Engineer: The target is a CheY-like chemotaxis protein from Alphaproteobacteria.

Target sequence: MLIIEDEPRIALMIQDALEEVGATSFSFALTENEAVQMAEVQRPAVISADVQLLEGTGPAAVERIYAALGRIPAMFVTGNPDMCEPSYGCEILEKPVTLHQIQAAFERIAPAEVLQAIFKAASGPA

Starting minibinder: PPPSIKTQIMVNFFKEFIRTVVKDIITGENLDDAKWMIKRVLKDPEYRKLLALGLEAAIEDEKNQ

Structure prediction before any mutation:
């Protein structure tokens, strides 16, 4: 999973919330350019992005990632929800966010194979 | 040999992490957040390694001011 966020406390909060539901393999990027580079090195299964970054924007990063790698489920965490387009099967979460809101958005957008892998690791066969 | 692009990006994140924590401590603002952030990072062995590299990078930045 790739977390595009220039505030480390928010990035770690998102990781912590998603670890509670079984997500693993987190990478971070502070800027739009670093996000694109990180995704190209290791394609993420899910993206979490802040809309406004000190260097670039989350939506621009995601658009560039989509151009390079194809569509990847994404959620946007923002103080400015009006700056987000709700297309692409994305979730938009307005700051301040709760652990529950982050977890619920992840469960709605994560690929079924990711959720099944988490479910299998957390329990035995149903 | 230079670190991978992934490692460089992760080190940059932890450099900014250190700046955030140090600022919170010095200003006395968000101390509970700073304590939580430190605890979260120290429990992960990989993050401890990245933190050490991020600290070295932050120190080098101060020297180049």
């Amino acid at each position: 999973m790739l977390i595009i966020e220039d505030e480390p406390r928010i990035a770690l909060m998102i990781q912590d919330a998603l670890e509670e539901v079984g997500a693993t393999s987190f990478s971070f990027a502070l800027t739009e350019n670093e996000a694109v580079q990180m995704a190209e090195v290791q394609r993420p299964a899910v993206i979490s992005a802040d809309v406004q970054l000190l260097e670039g924007t989350g939506p621009a990063a995601v658009e560039r990632i989509y151009a390079a790698l194809g569509r990847i489920p994404a959620m946007f965490v923002t103080g400015n929800p009006d700056m987000c387009e709700p297309s692409y099967g994305c979730e938009i979460l307005e700051k301040p966010v709760t652990l529950h809101q982050i977890q619920a958005a992840f469960e709605r957008i994560a690929p079924a194979e990711v959720l099944q892998a988490i479910f299998k690791a957390a329990s035995g066969p149903a | 040999p230079p670190p991978s692009i992934k490692t460089q990006i992760m080190v940059n994140f932890f450099k900014e992490f250190i700046r955030t924590v140090v600022k919170d401590i010095i200003t006395g603002e968000n101390l509970d957040d700073a304590k939580w952030m430190i605890k979260r990072v120290l429990k992960d062995p990989e993050y401890r390694k990245l933190l050490a590299l991020g600290l070295e990078a932050a120190i080098e930045d101060e020297k180049n001011q």

Analyst: Every structure and change in binding described here is predicted, not measured.

Engineer: Suppose the binder had I to V at position 9, F to Q at 17, N to D at 30 and D to A at 33. Would it bind more poorly?

Analyst: Yes, far more poorly by prediction, with no reliable placement on the target. In the starting design, I9 rests on target A29, E34, Q37 and M38, F17 on target P8 and L12, and D33 forms a salt bridge with target R9. The swaps shrink a hydrophobic side chain, make another polar and remove that charge, so any could contribute.

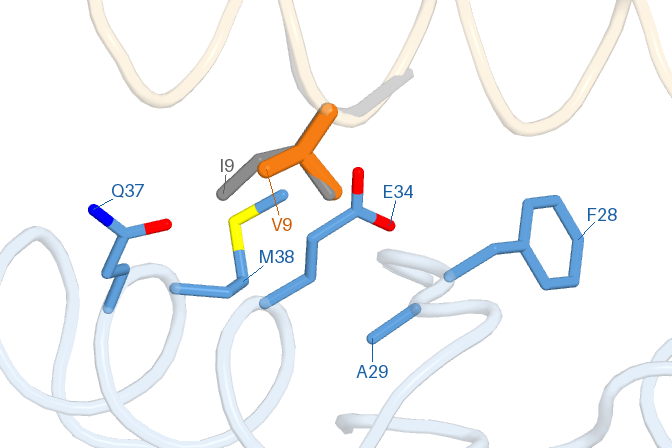
I to V at position 9, overlaid on the earlier pose near target A29, E34, Q37 and M38, with the old side chain gray, the new orange and the target blue. The close-ups each come from a single predicted structure, whose polar contacts are dashed; only those that persist from model to model count as bonds in the text.

Engineer: M to E at position 10, D to T at 33, R to W at 40 and K to Q at 43: keep or toss?

Analyst: Toss; predicted binding worsens. Binder M10 lay against target S27, F28 and M38, whereas glutamate only grazes M38. T33 cannot form the salt bridge. W40 trades salt bridges with target D16 and E19 for contact with L12, Q15 and F28, while binder Y47 loses its packing. The losses apparently outweigh the new contact.

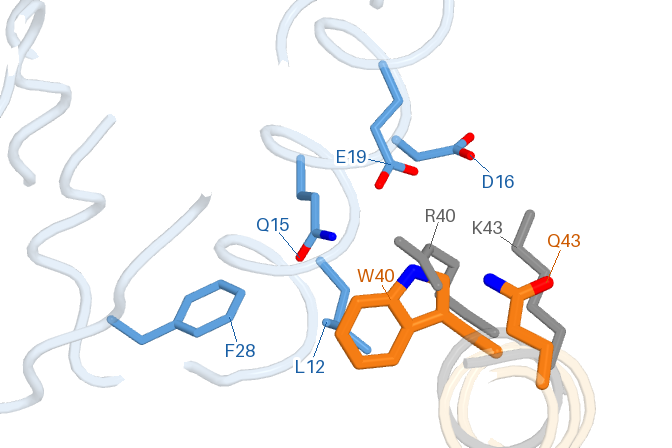
R to W at position 40 and K to Q at 43, near target L12, Q15, D16, E19 and F28.

Engineer: Tell me whether K to R at position 6, N to L at 12, F to A at 13 and R to K at 40 affect binding.

Analyst: They seem to: predicted binding weakens greatly, leaving no dependable pose. Alanine removes the ring that covered target P8, A11, F28 and L30, and leucine cannot make binder N12's hydrogen bond to target E34. Both look costlier than the charge-preserving swaps.

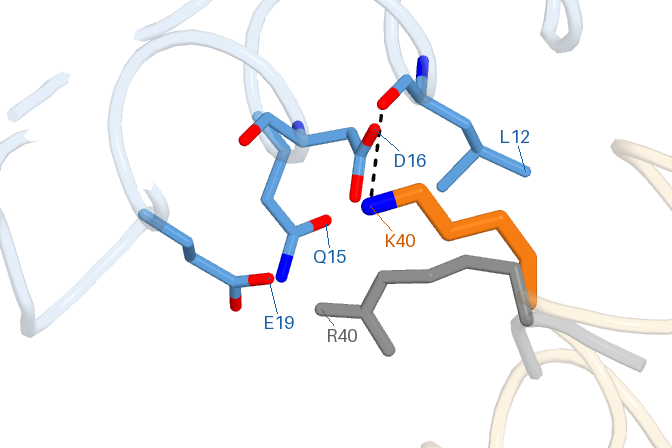
R to K at position 40, near target L12, Q15, D16 and E19.

Engineer: Suppose we had E to R at position 16, A to V at 34, A to L at 58 and D to E at 61. A poorer binder?

Analyst: No, a better one by prediction, and it becomes the working design. Binder E16 touched target P8 and L30. Arginine keeps those, reaches D6 and L54, and hydrogen bonds to the D6 backbone, although binder R40 loses its bridge to target D16. Arginine's reach is the likeliest explanation, but the other swaps, which make no steady contact, may help.

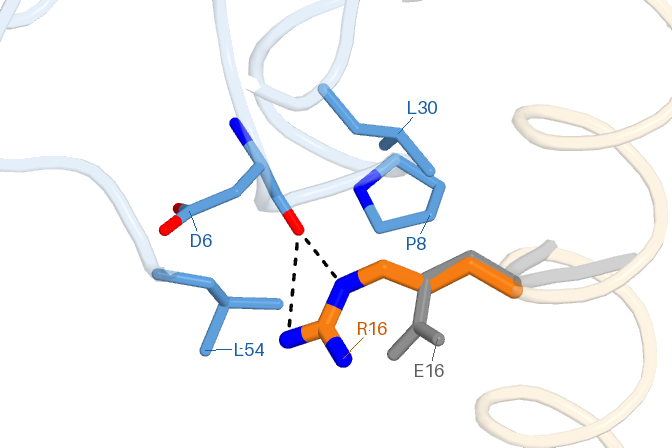
E to R at position 16, near target D6, P8, L30 and L54.

Engineer: I to V at position 5, K to L at 6, R to M at 16 and F to Y at 17: keep or toss?

Analyst: Toss; modelled binding is far worse. Binder M16 retains only target L30, L6 loses lysine's hydrogen bond to target Q42, and V5 shifts from target V41 to Q37. Y17 keeps phenylalanine's contacts. Hydrophobic side chains seem poor substitutes for those hydrogen bond donors.

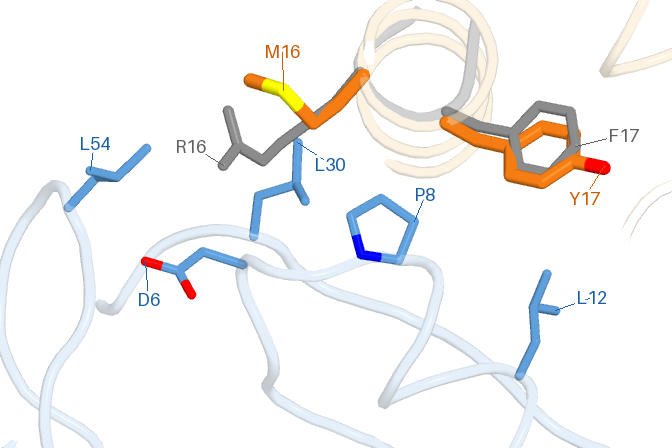
R to M at position 16 and F to Y at 17, near target D6, P8, L12, L30 and L54.

Engineer: Tell me whether I to L at position 5, I to L at 9, M to I at 10 and R to E at 40 matter.

Analyst: They appear to: predicted binding falls sharply. Binder L5 still meets target V41, but L9 loses target A29, and I10 loses S27 and F28, suggesting that shape matters as well as hydrophobicity. E40 gives up the bridge to target E19 and puts a negative charge beside D16.

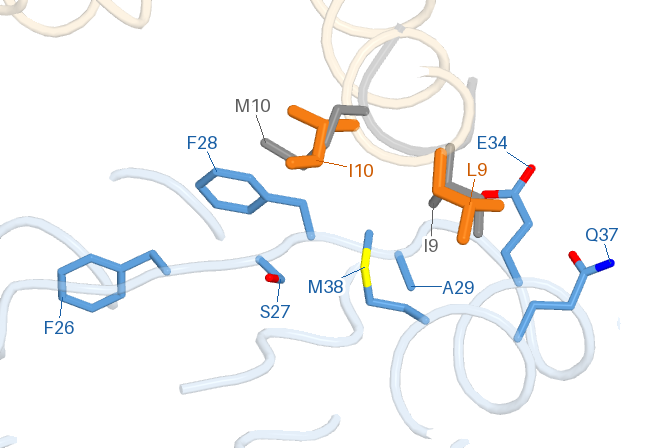
I to L at position 9 and M to I at 10, near target S27, F28, A29 and M38.

Engineer: Suppose the candidate had I to D at position 9, M to F at 10, N to H at 12 and R to Q at 40. Would it bind worse?

Analyst: Yes, much worse in the prediction. Binder D9 sits near target E34, probably repelling it, and packs only against M38. F10 holds only target F28, and Q40 loses the salt bridge. H12 preserves the hydrogen bond to target E34.

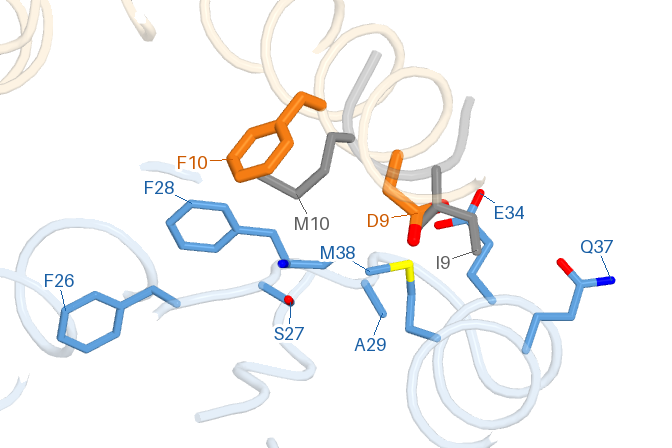
I to D at position 9 and M to F at 10, near target F28, E34 and M38.

Engineer: F to L at position 13, F to S at 17, W to I at 36 and Y to I at 47: keep or toss?

Analyst: Toss; predicted binding collapses, with no settled pose. The binder's phenylalanines surrounded target P8, W36 covered target L12, M13 and D16, and Y47 lay on target F28 while hydrogen bonding to Q15. Smaller side chains probably cannot cover that surface.

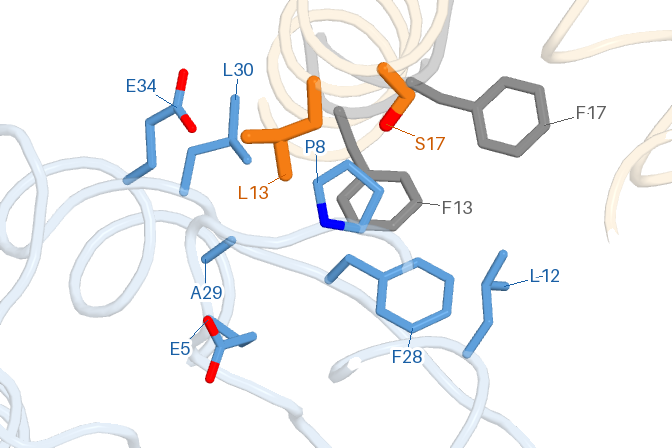
F to L at position 13 and F to S at 17, overlaid on the earlier pose near target P8, L12 and F28.

Engineer: Tell me whether I to W at position 9, W to F at 36, M to D at 37 and Y to L at 47 change binding.

Analyst: They seem to: it is predicted to be far weaker, with no trustworthy placement. Tryptophan may be too bulky for isoleucine's site, and aspartate brings charge where binder M37 lay against target P8, R9 and L12. The other swaps shrink contacting side chains.

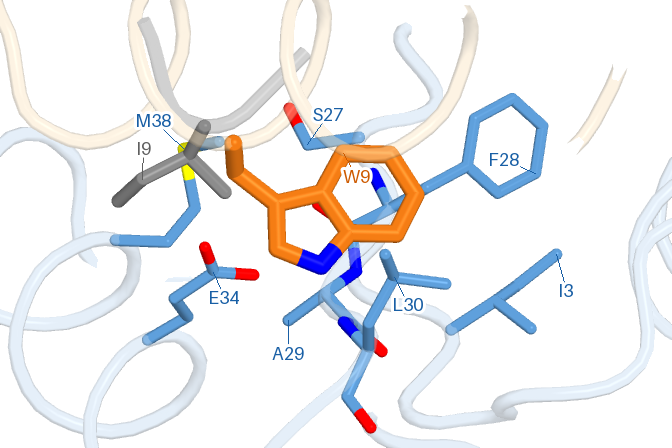
I to W at position 9, overlaid on the earlier pose near target A29, E34 and M38.

Engineer: Suppose we had I to G at position 9, F to M at 13, R to D at 16 and D to S at 33. A poorer binder?

Analyst: Yes, far poorer by prediction, and the pose is uncertain. Glycine has no side chain to pack and tends to destabilize helices. The binder also gives up F13's ring, R16's reach toward target D6 and D33's pairing with target R9.

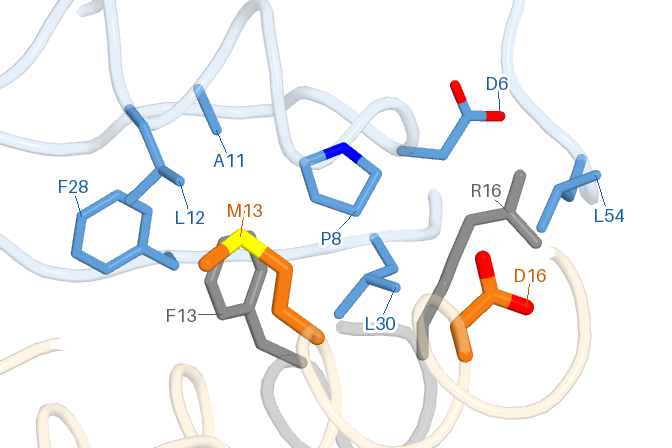
F to M at position 13 and R to D at 16, near target D6, P8, A11 and F28.

Engineer: R to L at position 16, D to E at 44, Y to D at 47 and E to A at 62: keep or toss?

Analyst: Toss; computed binding declines. Binder L16 keeps target P8 and L30 but loses D6 and L54, and D47 leaves target Q15 and F28. New packing by binder F13 and R40 apparently cannot compensate. Positions 44 and 62 make no steady contact.

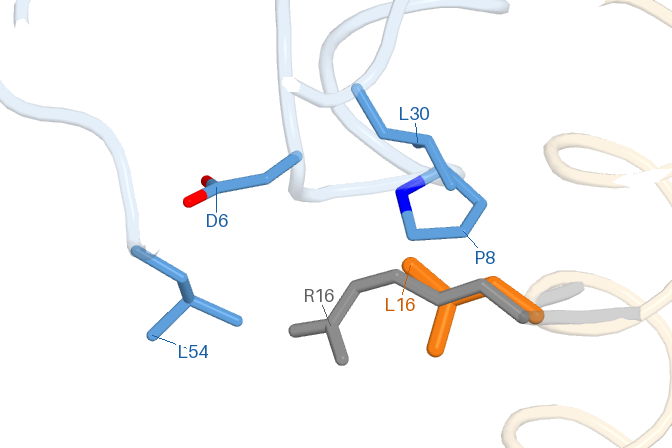
R to L at position 16, near target D6, P8, L30 and L54.

Engineer: Tell me whether P to H at position 2, I to K at 9, D to R at 24 and Y to D at 47 affect binding.

Analyst: They seem to: predicted binding drops steeply, without a reliable pose. The previous candidate also had D47 and fared less badly. Binder positions 2 and 24 had no steady contact, so I suspect lysine at 9, which puts charge in a packed site.

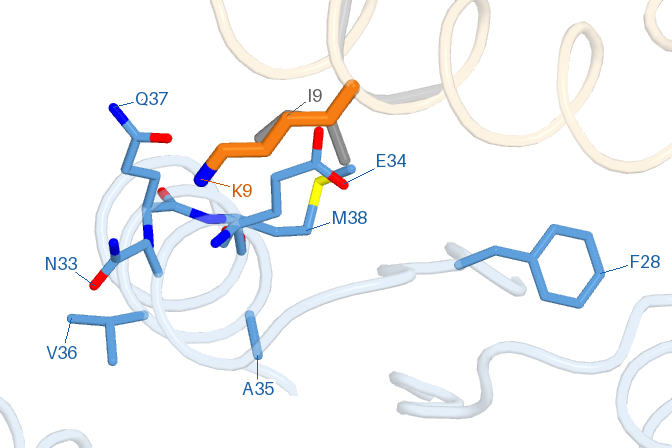
I to K at position 9, overlaid on the earlier pose near target E34, Q37 and M38.

Engineer: Suppose we had P to S at position 3, I to R at 26, R to F at 40 and E to I at 56. Would binding suffer?

Analyst: No, it is predicted to improve, and this becomes the working design. Binder F40 exchanges the bridge to target E19 for packing against L12, Q15 and D16, and binder F13 gains target L12. The other swaps make no steady contact. A ring may suit this spot, though it is not tested alone. The earlier tryptophan came with losses at 10 and 33, and may have crowded binder Y47.

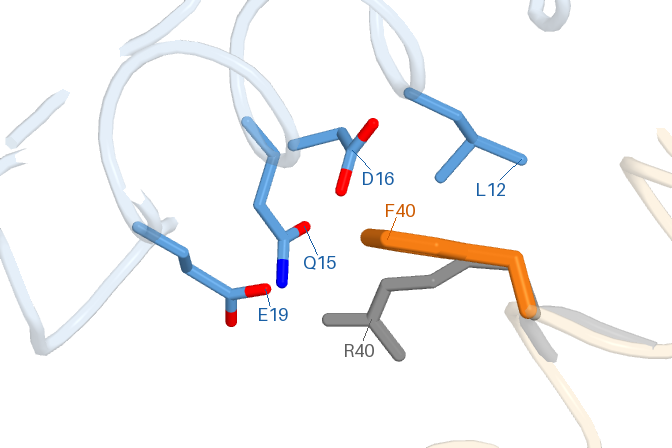
R to F at position 40, near target L12, Q15, D16 and E19.

Engineer: I to K at position 9, W to A at 36, F to R at 40 and K to E at 49: keep or toss?

Analyst: Toss; predicted binding is far weaker, with no clear pose. Lysine again replaces the well-packed isoleucine, and the binder loses the rings at 36 and 40, probably uncovering target L12.

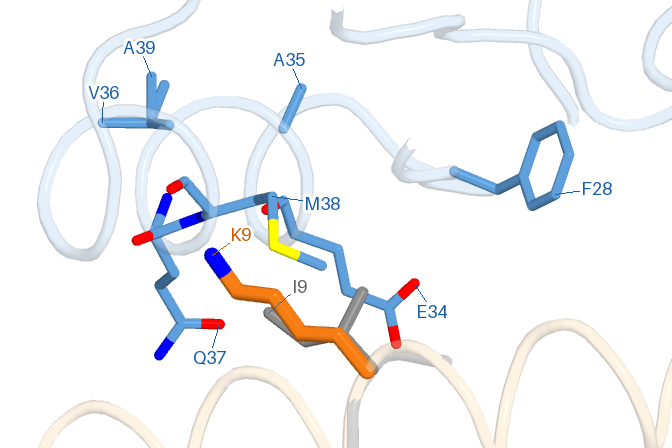
I to K at position 9, overlaid on the earlier pose near target F28, E34, Q37 and M38.

Engineer: Tell me whether I to V at position 5, F to N at 13, N to G at 30 and M to E at 37 matter.

Analyst: They appear to: modelled binding is much worse, and placement is unreliable. Binder F13 and M37 both rested on target P8 and L12, a hydrophobic surface that asparagine and glutamate should suit poorly.

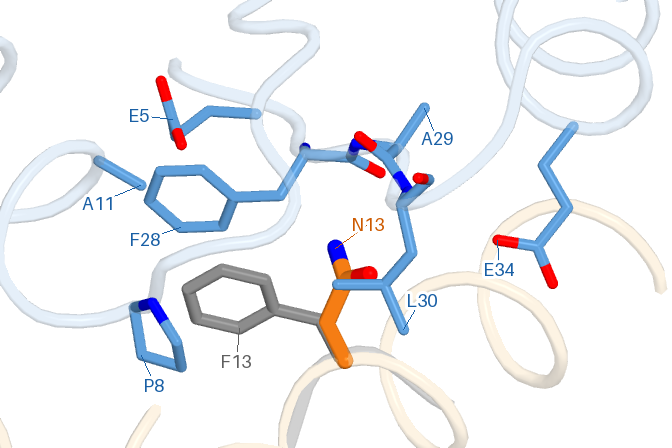
F to N at position 13, overlaid on the earlier pose near target P8, A11 and F28.

Engineer: Suppose we had K to W at position 6, M to S at 10, F to M at 13 and R to D at 16. A poorer binder?

Analyst: Yes, far poorer by prediction, again without a firm pose. These binder residues spanned the target from Q42 across F28 to D6. Serine is probably too short to replace methionine, and aspartate may be repelled by target D6.

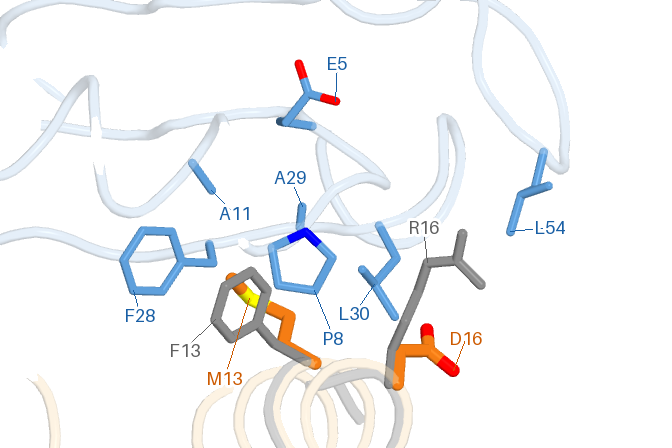
F to M at position 13 and R to D at 16, overlaid on the earlier pose near target P8, A11, F28 and L30.

Engineer: M to V at position 10, F to V at 13, R to Y at 16 and Y to F at 47: keep or toss?

Analyst: Toss; predicted binding worsens greatly. Binder V10 only brushes target M38, and V13 loses target P8, A11 and L12. Y16 and F47 still pack, but the hydrogen bonds to target D6 and Q15 are gone. The valines look too short.

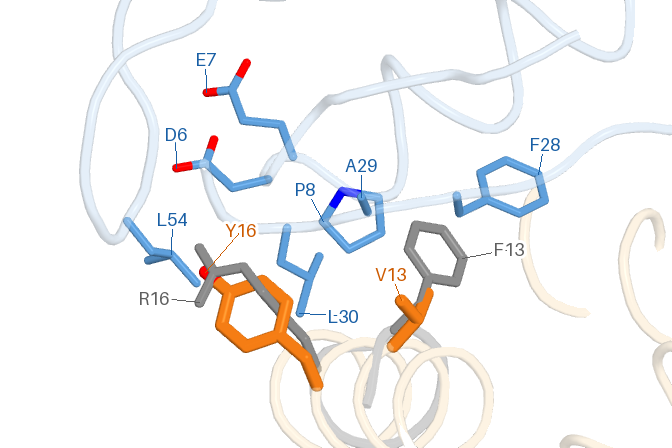
R to Y at position 16 and F to V at 13, near target D6, P8, F28 and L30.

Engineer: Tell me whether S to P at position 4, I to L at 38, G to A at 54 and E to K at 62 affect binding.

Analyst: They seem to: predicted binding improves, making this the working design. None steadily touches the target. Binder V41 gains target L12 while M37 loses target P8, which hardly explains it. Alanine favors helices more than glycine, and proline can suit a helix's start, so a steadier fold is possible.

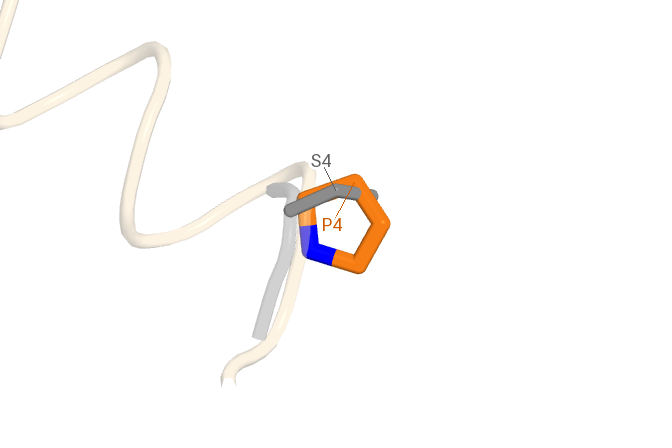
S to P at position 4, with no target residue close enough to draw.

Engineer: Suppose we had K to F at position 6, I to E at 9, N to F at 12 and Y to Q at 47. Would it bind worse?

Analyst: Yes, far worse by prediction. Binder E9 brings like charge beside target E34. The phenylalanines pack but forfeit hydrogen bonds to target Q42 and E34. Q47 keeps its bond to target Q15 but loses F28.

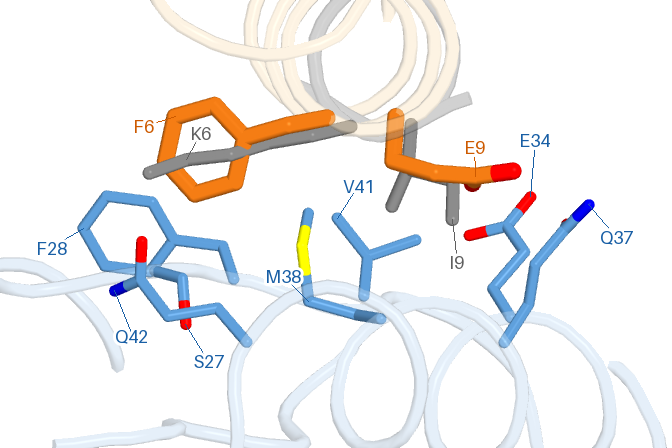
I to E at position 9 and K to F at 6, near target S27, E34, M38 and Q42.

Engineer: Which design is best overall?

Analyst: The working design, with the swap sets that introduced binder R16, F40 and P4. It has a confident modelled interface and is predicted to bind far better than the start.

Final sequence: PPSPIKTQIMVNFFKRFIRTVVKDIRTGENLDDVKWMLKFVLKDPEYRKLLALALIALIEEKKNQ

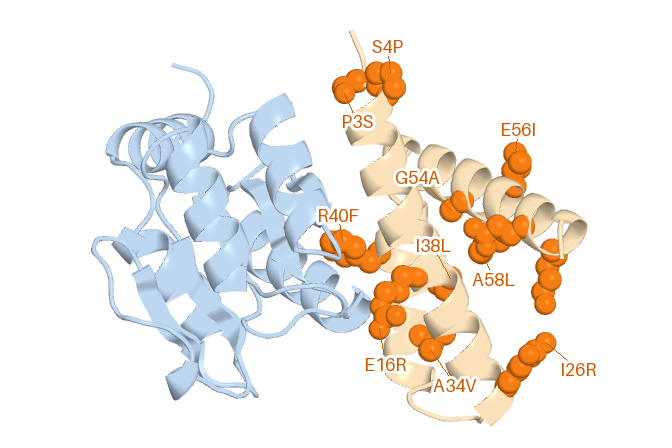
The final complex, with the target pale blue, the binder pale orange and side chains that differ from the start as orange spheres.

Engineer: What does this target want from a binder?

Analyst: The predictions favor hydrophobic cover for target P8, L12, F28 and M38: isoleucine at binder position 9, methionine at 10 and 37, and aromatic rings at 13, 17, 36, 40 and 47. Around that, they favor hydrogen bonds from binder K6 to target Q42, N12 to E34, R16 to the D6 backbone and Y47 to Q15. Binder D33, joined by D24 in the final model, pairs with target R9.

Because swaps came in groups, these preferences are inferences. They argue against shrinking or charging the hydrophobic core, assuming similar hydrophobic side chains are interchangeable, and placing acids at binder positions 9, 16 or 40, beside target E34, D6 and D16.